Scientist: Which surface of this cyanobacterial YlxR domain-containing protein does our antibody Fv cover?

The target sequence: MSRLPQGYRRCIACRRLAHRQEFWRVIRLASTGAIALDQGEGRSAYLCPTVACFNQGRRKNRLGRALRSAIPDSVWVALEARLSVTICPSLSEGSDG

The starting Fv: VH: EVQLVQSGAEVKKPGESLKISCKGSGYSFTRYYIGWVRQMPGKGLEWMGIIHPGNSGTRYSPSFQGQVTISADKSITTAYLQWSSLKASDTAMYYCARLWKSLGSYAFDLWGQGTLVTVSS VL: DIVMTQTPLSSPVTLGQPASISCRSSQSGGSSADLYQTSWLQQRPGQPPRLLIYELVFLASGVPDRFSGSGAGTDFTLKISRVEAEDVGVYYCMQFLKNTFTFGGGTKVEIK

This is the structural model for those sequences.
């Protein structure tokens, strides 16, 4: 495994290198083994918030393999829902001040 | 520790102005929206509006548009809720809450302790 | 306007027994994506609200796994598998839809 700059991760689908804040984080929780999004401690995998990477991660089960765990359908449905959410332009996502 | 700390309780008369505050600490303040929520005595929660502290962009609930002003000063990591002329019906507990900043997901994951505002003659 | 209707208004429960709280959104026939813009809050007596569940099903940090969320259509459910004394309080559903945050009216859980 090549060394990464601090705070940088690779998308499990397309392998893009970027700061972890640019990705969805999916976690197999150490405490329960359940799958959580964005919050928690445990084995983690990162995925670009794009249709292409969502589809590749789902079809090829890259996320399940990365986490060594079955991924509940509810996780895929939640991530898909994120792709379709529309918010007021004055509240743009990902903007840092 | 990550927290939102609100200004203290207020006792006011109708017609007076008021500005209450919500100070965020322990996290990157400009990365998260701040929302304001009203709870009238013995009643449920009502969303009033949200602000992006990084660009001061605001969005109000239709019920509160024109009734209050939401603002922020990112240099002191503080959001504000303001009335130009209070009414007795403004008597309530007011909470600030941090909106979880996720790519396409929204929940209020951190809450202030509340500011009780009492408006009476 | 979106209205979230919670039932029951009050849920007295024996310690150790399950509790189930329902929430219905007035927006009918929405896509499955709309279900996942739902969260649940707990407000203990004299305290501010606390996030319990986000995106319909995920437990917030520090929330015990006796809590669970589910939903179908416009109906959402919060379950507590075994009620403990610390679970006393008012529970609110919340939905983000049409750029609006809407809360349910609340359900009081108390020990009988």
């Amino acid at each position: 495994m090549s060394r990464l700059p601090q705070g940088y991760r690779r998308c499990i689908a397309c392998r893009r290198l970027a700061h972890r804040q640019e990705f969805w984080r999916v976690i197999r929780l150490a405490s329960t083994g359940a799958i959580a999004l964005d919050q928690g401690e445990g084995r983690s995998a990162y995925l670009c918030p794009t249709v292409a990477c969502f589809n590749q991660g789902r079809r090829k089960n890259r996320l399940g393999r990365a986490l060594r765990s079955a991924i509940p359908d509810s996780v895929w449905v939640a991530l898909e829902a994120r792709l379709s959410v529309t918010i007021c332009p004055s509240l743009s996502e990902g903007s840092d001040g | 520790e990550v927290q939102l700390v609100q200004s203290g309780a207020e006792v006011k008369k109708p017609g007076e102005s008021l500005k209450i505050s919500c100070k965020g600490s322990g996290y990157s303040f400009t990365r998260y929206y701040i929302g304001w929520v009203r709870q009238m005595p013995g009643k449920g929660l009502e969303w009033m509006g949200i602000i992006h502290p990084g660009n001061s962009g605001t969005r109000y609930s239709p019920s509160f548009q024109g009734q209050v002003t939401i603002s922020a000063d990112k240099s002191i990591t503080t959001a504000y809720l303001q009335w130009s002329s209070l009414k007795a019906s403004d008597t309530a507990m007011y909470y600030c809450a941090r909106l979880w900043k996720s790519l396409g997901s929204y929940a209020f994951d951190l809450w202030g302790q509340g500011t009780l505002v009492t408006v009476s003659s | 306007d979106i209205v979230m209707t919670q039932t029951p208004l009050s849920s007295p429960v024996t310690l150790g027994q399950p509790a189930s709280i329902s929430c219905r959104s007035s927006q009918s026939g929405g896509s499955s994506a709309d279900l996942y813009q739902t969260s649940w809050l707990q407000q203990r007596p004299g305290q501010p609200p606390r996030l319990l569940i986000y995106e319909l099903v995920f437990l917030a940090s520090g929330v015990p796994d006796r809590f669970s969320g589910s939903g179908a259509g416009t109906d959402f459910t919060l379950k507590i598998s075994r009620v403990e004394a610390e679970d006393v309080g008012v529970y609110y559903c919340m939905q983000f839809l049409k750029n609006t945050f809407t809360f349910g009216g609340g359900t009081k859980v108390e020990i009988k």

Colleague: It covers a helix face from Ser74 to Arg82, the loop after it, the stretch from Ala36 to Gln39, and a patch around Trp24. All structures and outcomes here are computed predictions, untested by experiment. Binder residues are marked HC (heavy chain) or LC (light chain), and unmarked residues are the target's. Numbering runs sequentially along each chain. Each design is compared with the parent, the best design so far.

Scientist: What do HC Tyr33Trp, HC Lys101Ser and LC Gln37Arg do together?

Colleague: They are predicted to improve binding, and this becomes the parent. In CDR-H1, HC Trp33 trades the tyrosine's hydrogen bonds to the Leu91 and Ser92 backbone for packing against Ile87 and Pro89. In CDR-L1, where glutamine touched Val85, LC Arg37 bonds to the Ala81 backbone. HC position 101 has no lasting contact either way. No single replacement can take the credit.

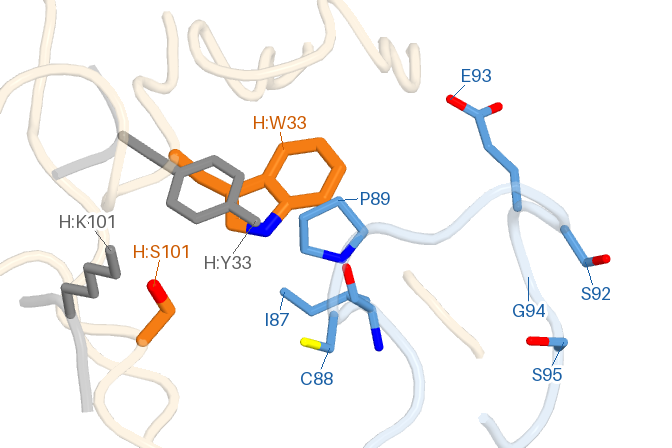
HC Tyr33Trp and Lys101Ser near Ile87, Pro89 and Ser92, with old side chains gray, new ones orange and target residues blue. The close-ups each come from a single predicted structure, whose polar contacts are dashed; the description keeps to bonds found in a majority of the models.

Scientist: And reverting just one, with HC Trp33Tyr?

Colleague: Predicted binding is about the same, so tryptophan stays. Tyrosine keeps Ile87 but loses Pro89, while LC Phe96 picks up Val85. Either aromatic ring seems adequate.

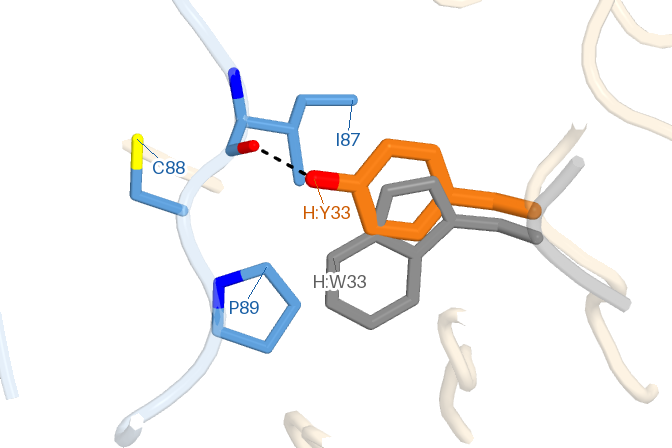
HC Trp33Tyr beside Ile87, Cys88 and Pro89.

Scientist: What about HC Asn55Phe in CDR-H2?

Colleague: The predicted effect is strongly negative. The asparagine only grazes Pro89, and the phenylalanine design cannot be placed reliably on the target, so the contacts offer no explanation.

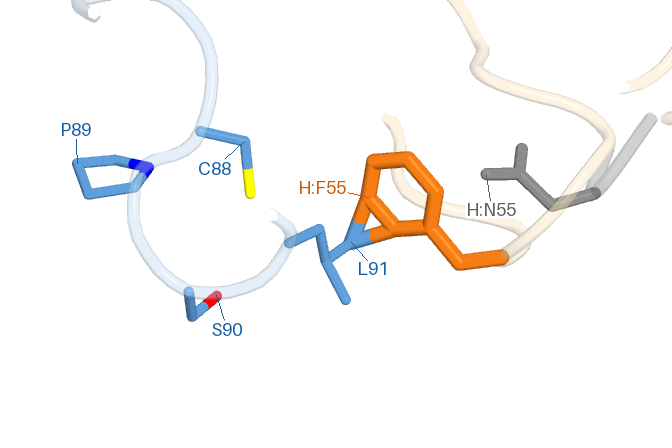
HC Asn55Phe near target residues Cys88 to Leu91.

Scientist: LC Thr38Ser, in CDR-L1?

Colleague: Predicted binding is stronger, and the serine is kept. Neither residue steadily touches the target. Removing a methyl group might help the loop settle, but that is conjecture.

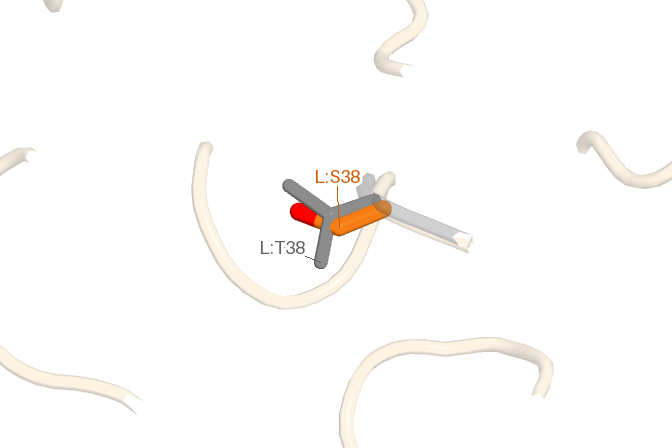
LC Thr38Ser, with no target residue close enough to draw.

Scientist: How does HC His52Tyr in CDR-H2 fare?

Colleague: The predicted effect is neutral, and the parent stands. Histidine has no regular partner, whereas tyrosine rests against Gly94 and bonds to its backbone. Contact so near the target's end, which may be flexible, could be worth little.

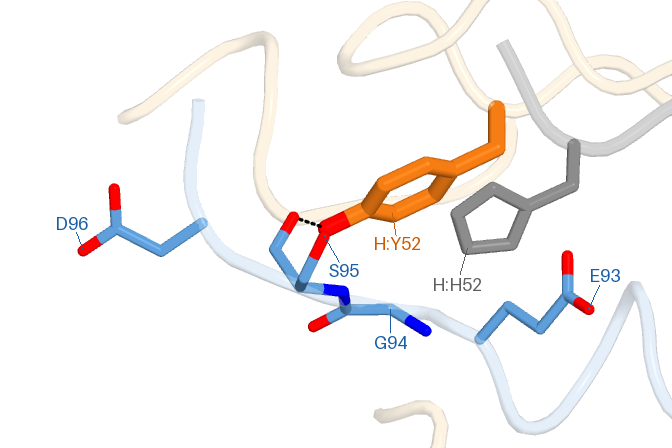
HC His52Tyr near target residues Glu93 to Asp96.

Scientist: And HC Leu103Glu in CDR-H3?

Colleague: It is predicted to impair binding severely. Leucine nestles against Phe23 and Trp24, and its backbone hydrogen-bonds to Trp24. Burying a carboxylate against those rings is probably costly, though this design yields no trustworthy structure to confirm it.

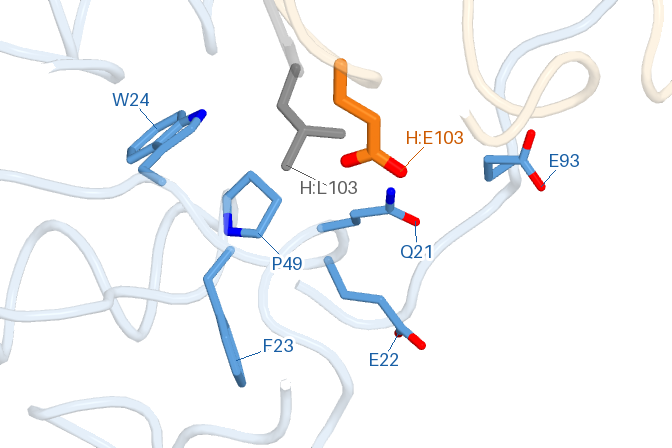
HC Leu103Glu beside Glu22, Phe23, Trp24 and Pro49.

Scientist: Suppose HC Trp33Tyr, Thr58Gln and Arg59Phe come with LC Phe96Ile?

Colleague: Predicted binding is weaker. HC Tyr33 and, in CDR-H2, HC Phe59 both turn to Leu91, leaving Ile87 and Cys88 respectively. HC position 58 stays uninvolved. In CDR-L3, LC Ile96 keeps Ile87 but loses Val85, as HC Tyr106 and LC Arg37 also stop packing there. Uncovering Val85 may outweigh the gains.

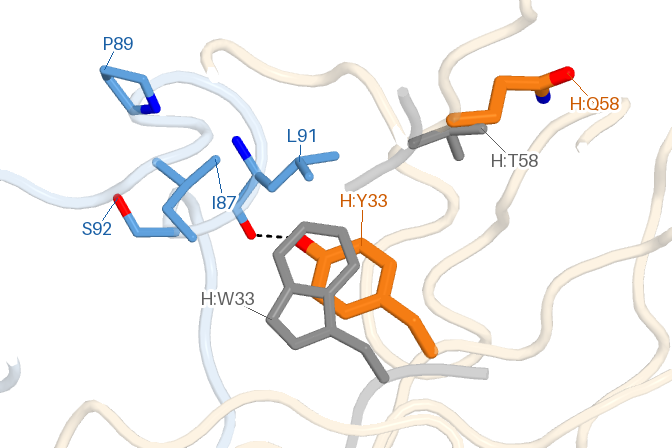
HC Trp33Tyr and Thr58Gln near Ile87, Pro89 and Leu91.

Scientist: What happens with LC Phe58Ser in CDR-L2?

Colleague: The predicted effect is large and negative. The ring covers Ile35, Leu37, Val75 and Ala78, a hydrophobic patch where strand meets helix. Small, polar serine holds none of them, and the Fv shifts, suggesting that the ring is an anchor.

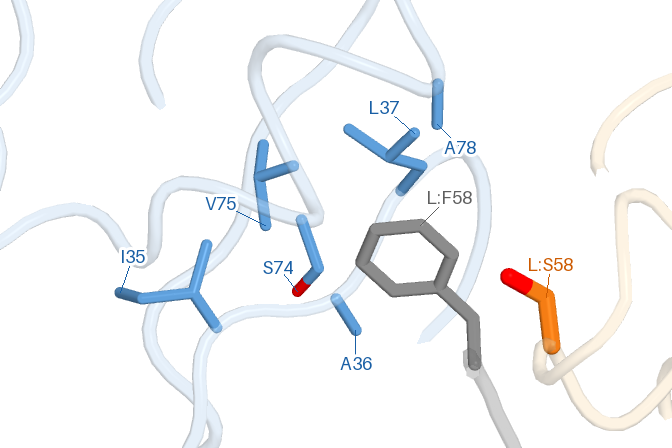
LC Phe58Ser facing Ile35, Leu37, Val75 and Ala78.

Scientist: How about HC Gly57Lys, Ser102Lys, Ser105Tyr and Tyr106Val?

Colleague: Together they are predicted to impair binding. HC Lys57 reaches Ser90, HC Lys102 bonds to the Gln21 backbone, and HC Tyr105 lies against Arg82, all positions with little or no contact before. But in CDR-H3, HC Tyr106 spans Val85 to Ile87 and bonds to the backbone there, whereas valine merely brushes Val85. That loss plausibly dominates, though it isn't isolated.

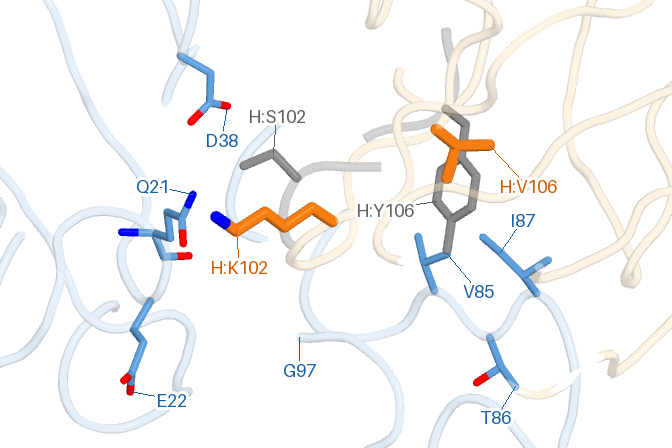
HC Ser102Lys and Tyr106Val with Gln21, Val85, Thr86 and Ile87.

Scientist: And HC Asn55Asp?

Colleague: Predicted binding is essentially unchanged, so asparagine remains. Neither side chain engages the target steadily, and a charge of similar size appears tolerated.

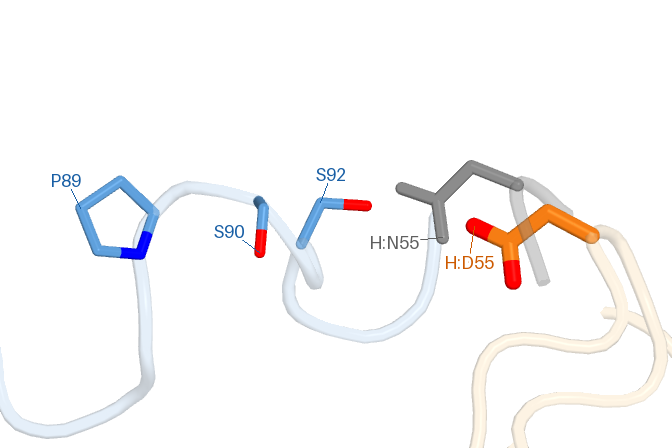
HC Asn55Asp near Pro89, Ser90 and Ser92.

Scientist: What does HC Trp100Tyr do in CDR-H3?

Colleague: Predicted binding is much stronger, making this the parent. Tryptophan lies against Asp38 and Gln39 and bonds to Asp38. Tyrosine stays against Gln39, bonds to it through its own backbone, and also bonds to the Leu37 backbone. Elsewhere, HC Thr58 gains a main-chain bond with Ser90, and HC Ser101 bonds to Asp38. The smaller ring with its hydroxyl may fit this strand edge better.

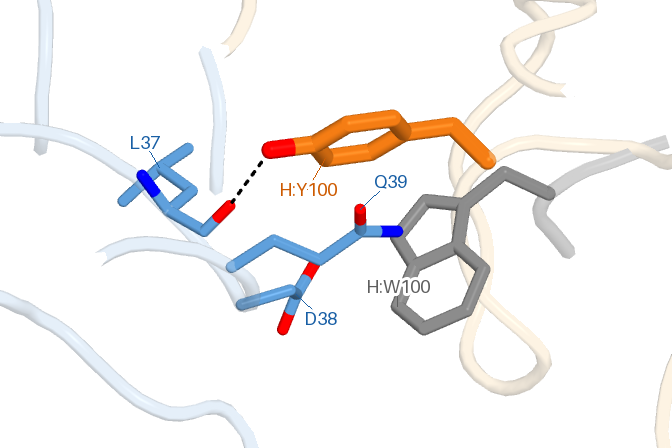
HC Trp100Tyr beside Leu37, Asp38 and Gln39.

Scientist: Take HC Arg59Gly and Leu103Lys with LC Tyr36Phe and Arg37Leu. What follows?

Colleague: Far weaker predicted binding. LC Leu37 touches Val85 but cannot make arginine's hydrogen bonds to Ala81 and Ser84. HC Lys103 keeps Trp24 and bonds to Gln21, yet loses Phe23 and brings charge to a largely nonpolar patch. Either could be responsible. LC Phe36 keeps the same helix contacts, and HC Gly59 gives up only a faint touch on Cys88.

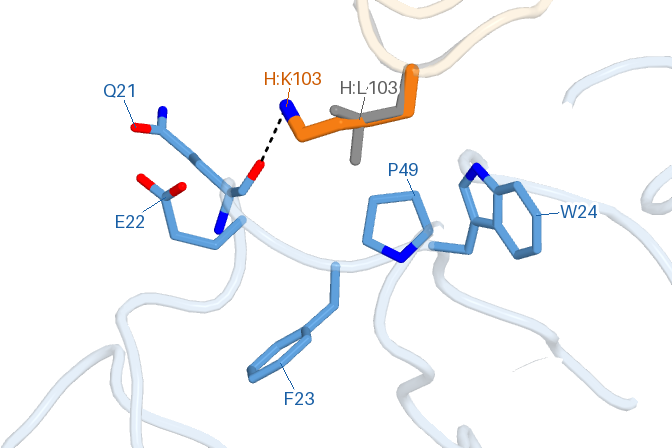
HC Leu103Lys among Gln21, Phe23, Trp24 and Pro49.

Scientist: And LC Arg37Gln alone?

Colleague: That is predicted to impair binding greatly. Glutamine retains Val85 but loses Ala81 and Ser84. The Fv moves, and the bonds from HC Tyr100 to Leu37 and Gln39 and from HC Thr58 to Ser90 disappear. Arginine's reach and hydrogen-bond donors probably suit the helix end and help position the whole Fv.

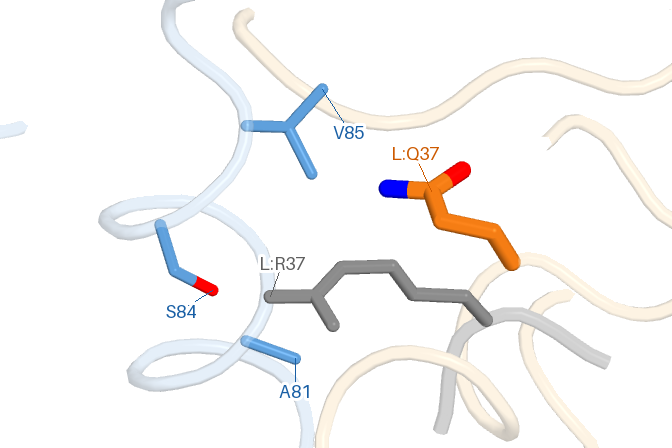
LC Arg37Gln beside Ala81, Ser84 and Val85.

Scientist: What of HC Asp109Ala with LC Ser32Arg, Ala33Ile and Phe96Tyr?

Colleague: The predicted effect is positive, and all are carried forward. In CDR-L1, LC Arg32 newly reaches Val77, and LC Ile33 extends from Ala81 to Glu80. LC Tyr96 keeps Ile87, adds Val85 and bonds to the Thr86 backbone. In CDR-H3, HC Ala109 forfeits a bond to Gln39, and HC Ser101 loses its bond to Asp38. Broader coverage may compensate, but individual contributions are unresolved.

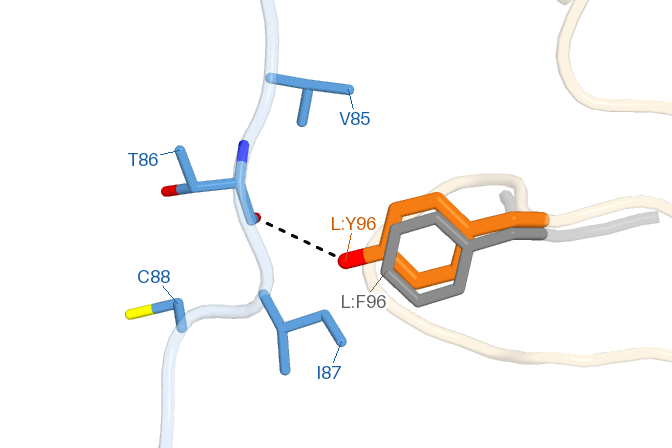
LC Phe96Tyr alongside target residues Val85 to Cys88.

Scientist: How do HC Ser102Thr and LC Tyr36Val, Arg37Trp and Glu55Leu fare?

Colleague: Predicted binding is much weaker. In CDR-L2, LC Leu55 removes a like charge near Asp38, but also the salt bridge to Arg82. LC Trp37 lies on the helix without arginine's hydrogen bonds, LC Val36 trades Ser74 for Ala81, and HC Thr102 loses a marginal Gln21 contact. The Fv repositions, and HC Leu103 leaves Glu22 and Phe23. Nonpolar packing seems a poor substitute for those polar links.

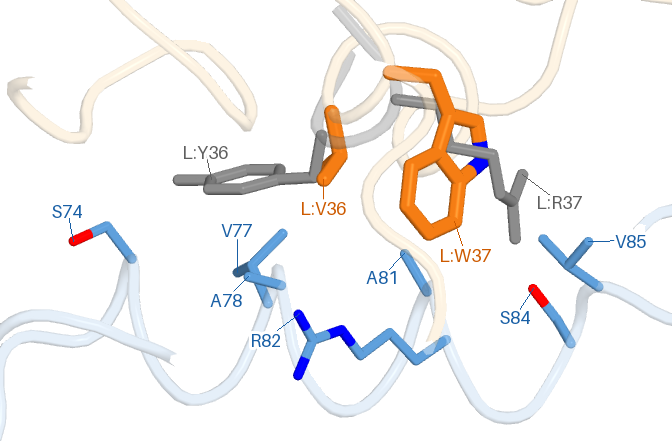
LC Arg37Trp and Tyr36Val near Ser74, Ala81, Arg82 and Val85.

Scientist: And HC Trp33Tyr, Tyr100Trp and Ser101Leu with LC Arg37Gln?

Colleague: The predicted effect is sharply negative. HC Trp100 lacks the bond to Leu37, and LC Gln37 those to Ala81 and Ser84. Both residues are disfavored in single comparisons, so they are the likely causes. HC Tyr33 still meets Ile87, and HC Leu101 presses more closely on Asp38 than serine does.

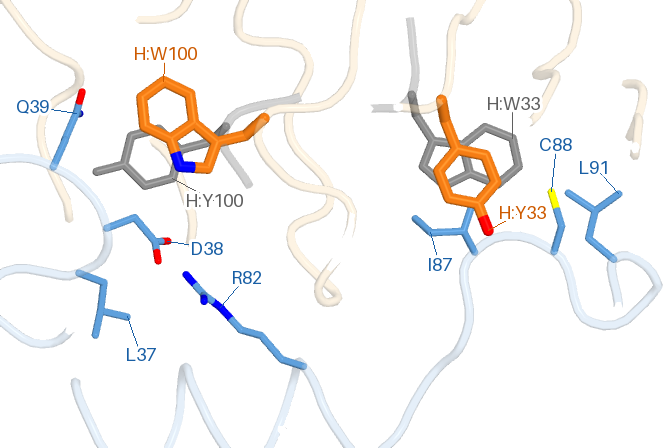
HC Tyr100Trp and Trp33Tyr with Leu37, Asp38, Gln39 and Ile87.

Scientist: Which design is best overall?

Colleague: The one combining HC Tyr33Trp, Trp100Tyr, Lys101Ser and Asp109Ala with LC Ser32Arg, Ala33Ile, Gln37Arg, Thr38Ser and Phe96Tyr. Its predicted binding is far stronger than the starting Fv's, and its interface is modelled with confidence.

Its sequence: VH: EVQLVQSGAEVKKPGESLKISCKGSGYSFTRYWIGWVRQMPGKGLEWMGIIHPGNSGTRYSPSFQGQVTISADKSITTAYLQWSSLKASDTAMYYCARLYSSLGSYAFALWGQGTLVTVSS VL: DIVMTQTPLSSPVTLGQPASISCRSSQSGGSRIDLYRSSWLQQRPGQPPRLLIYELVFLASGVPDRFSGSGAGTDFTLKISRVEAEDVGVYYCMQYLKNTFTFGGGTKVEIK

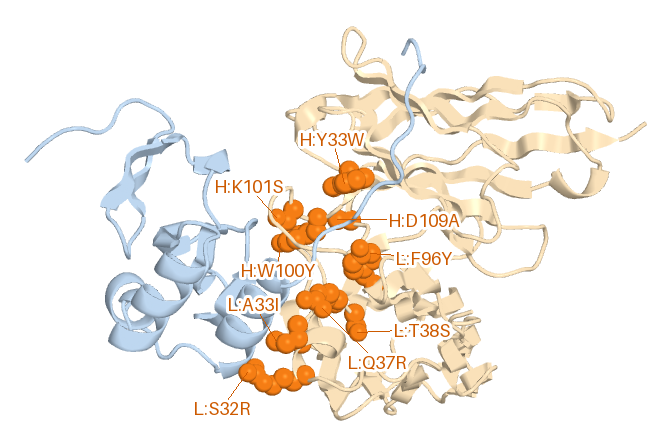
The whole final complex, with the target pale blue, the binder pale orange and side chains that differ from the start as orange spheres.

Scientist: So what does this target want from a binder?

Colleague: The predictions favor hydrophobic anchors combined with hydrogen bonds to exposed target backbone. Single replacements give the firmest support: LC Phe58 on the patch around Leu37 and Val75, HC Leu103 against Phe23 and Trp24, HC Tyr100 at the Leu37 backbone, and LC Arg37 at Ala81 and Ser84. Combined replacements point more tentatively to HC Tyr106 and LC Tyr96 along Val85 to Ile87, LC Glu55 opposite Arg82, and larger side chains at LC positions 32 and 33. HC position 33 accepts tryptophan or tyrosine.

The predictions disfavor charge at HC position 103, a small polar residue at LC position 58, phenylalanine at HC position 55, and giving up LC Arg37. Extra contacts with the target's tail, around Leu91 and Gly94, bring no evident predicted benefit.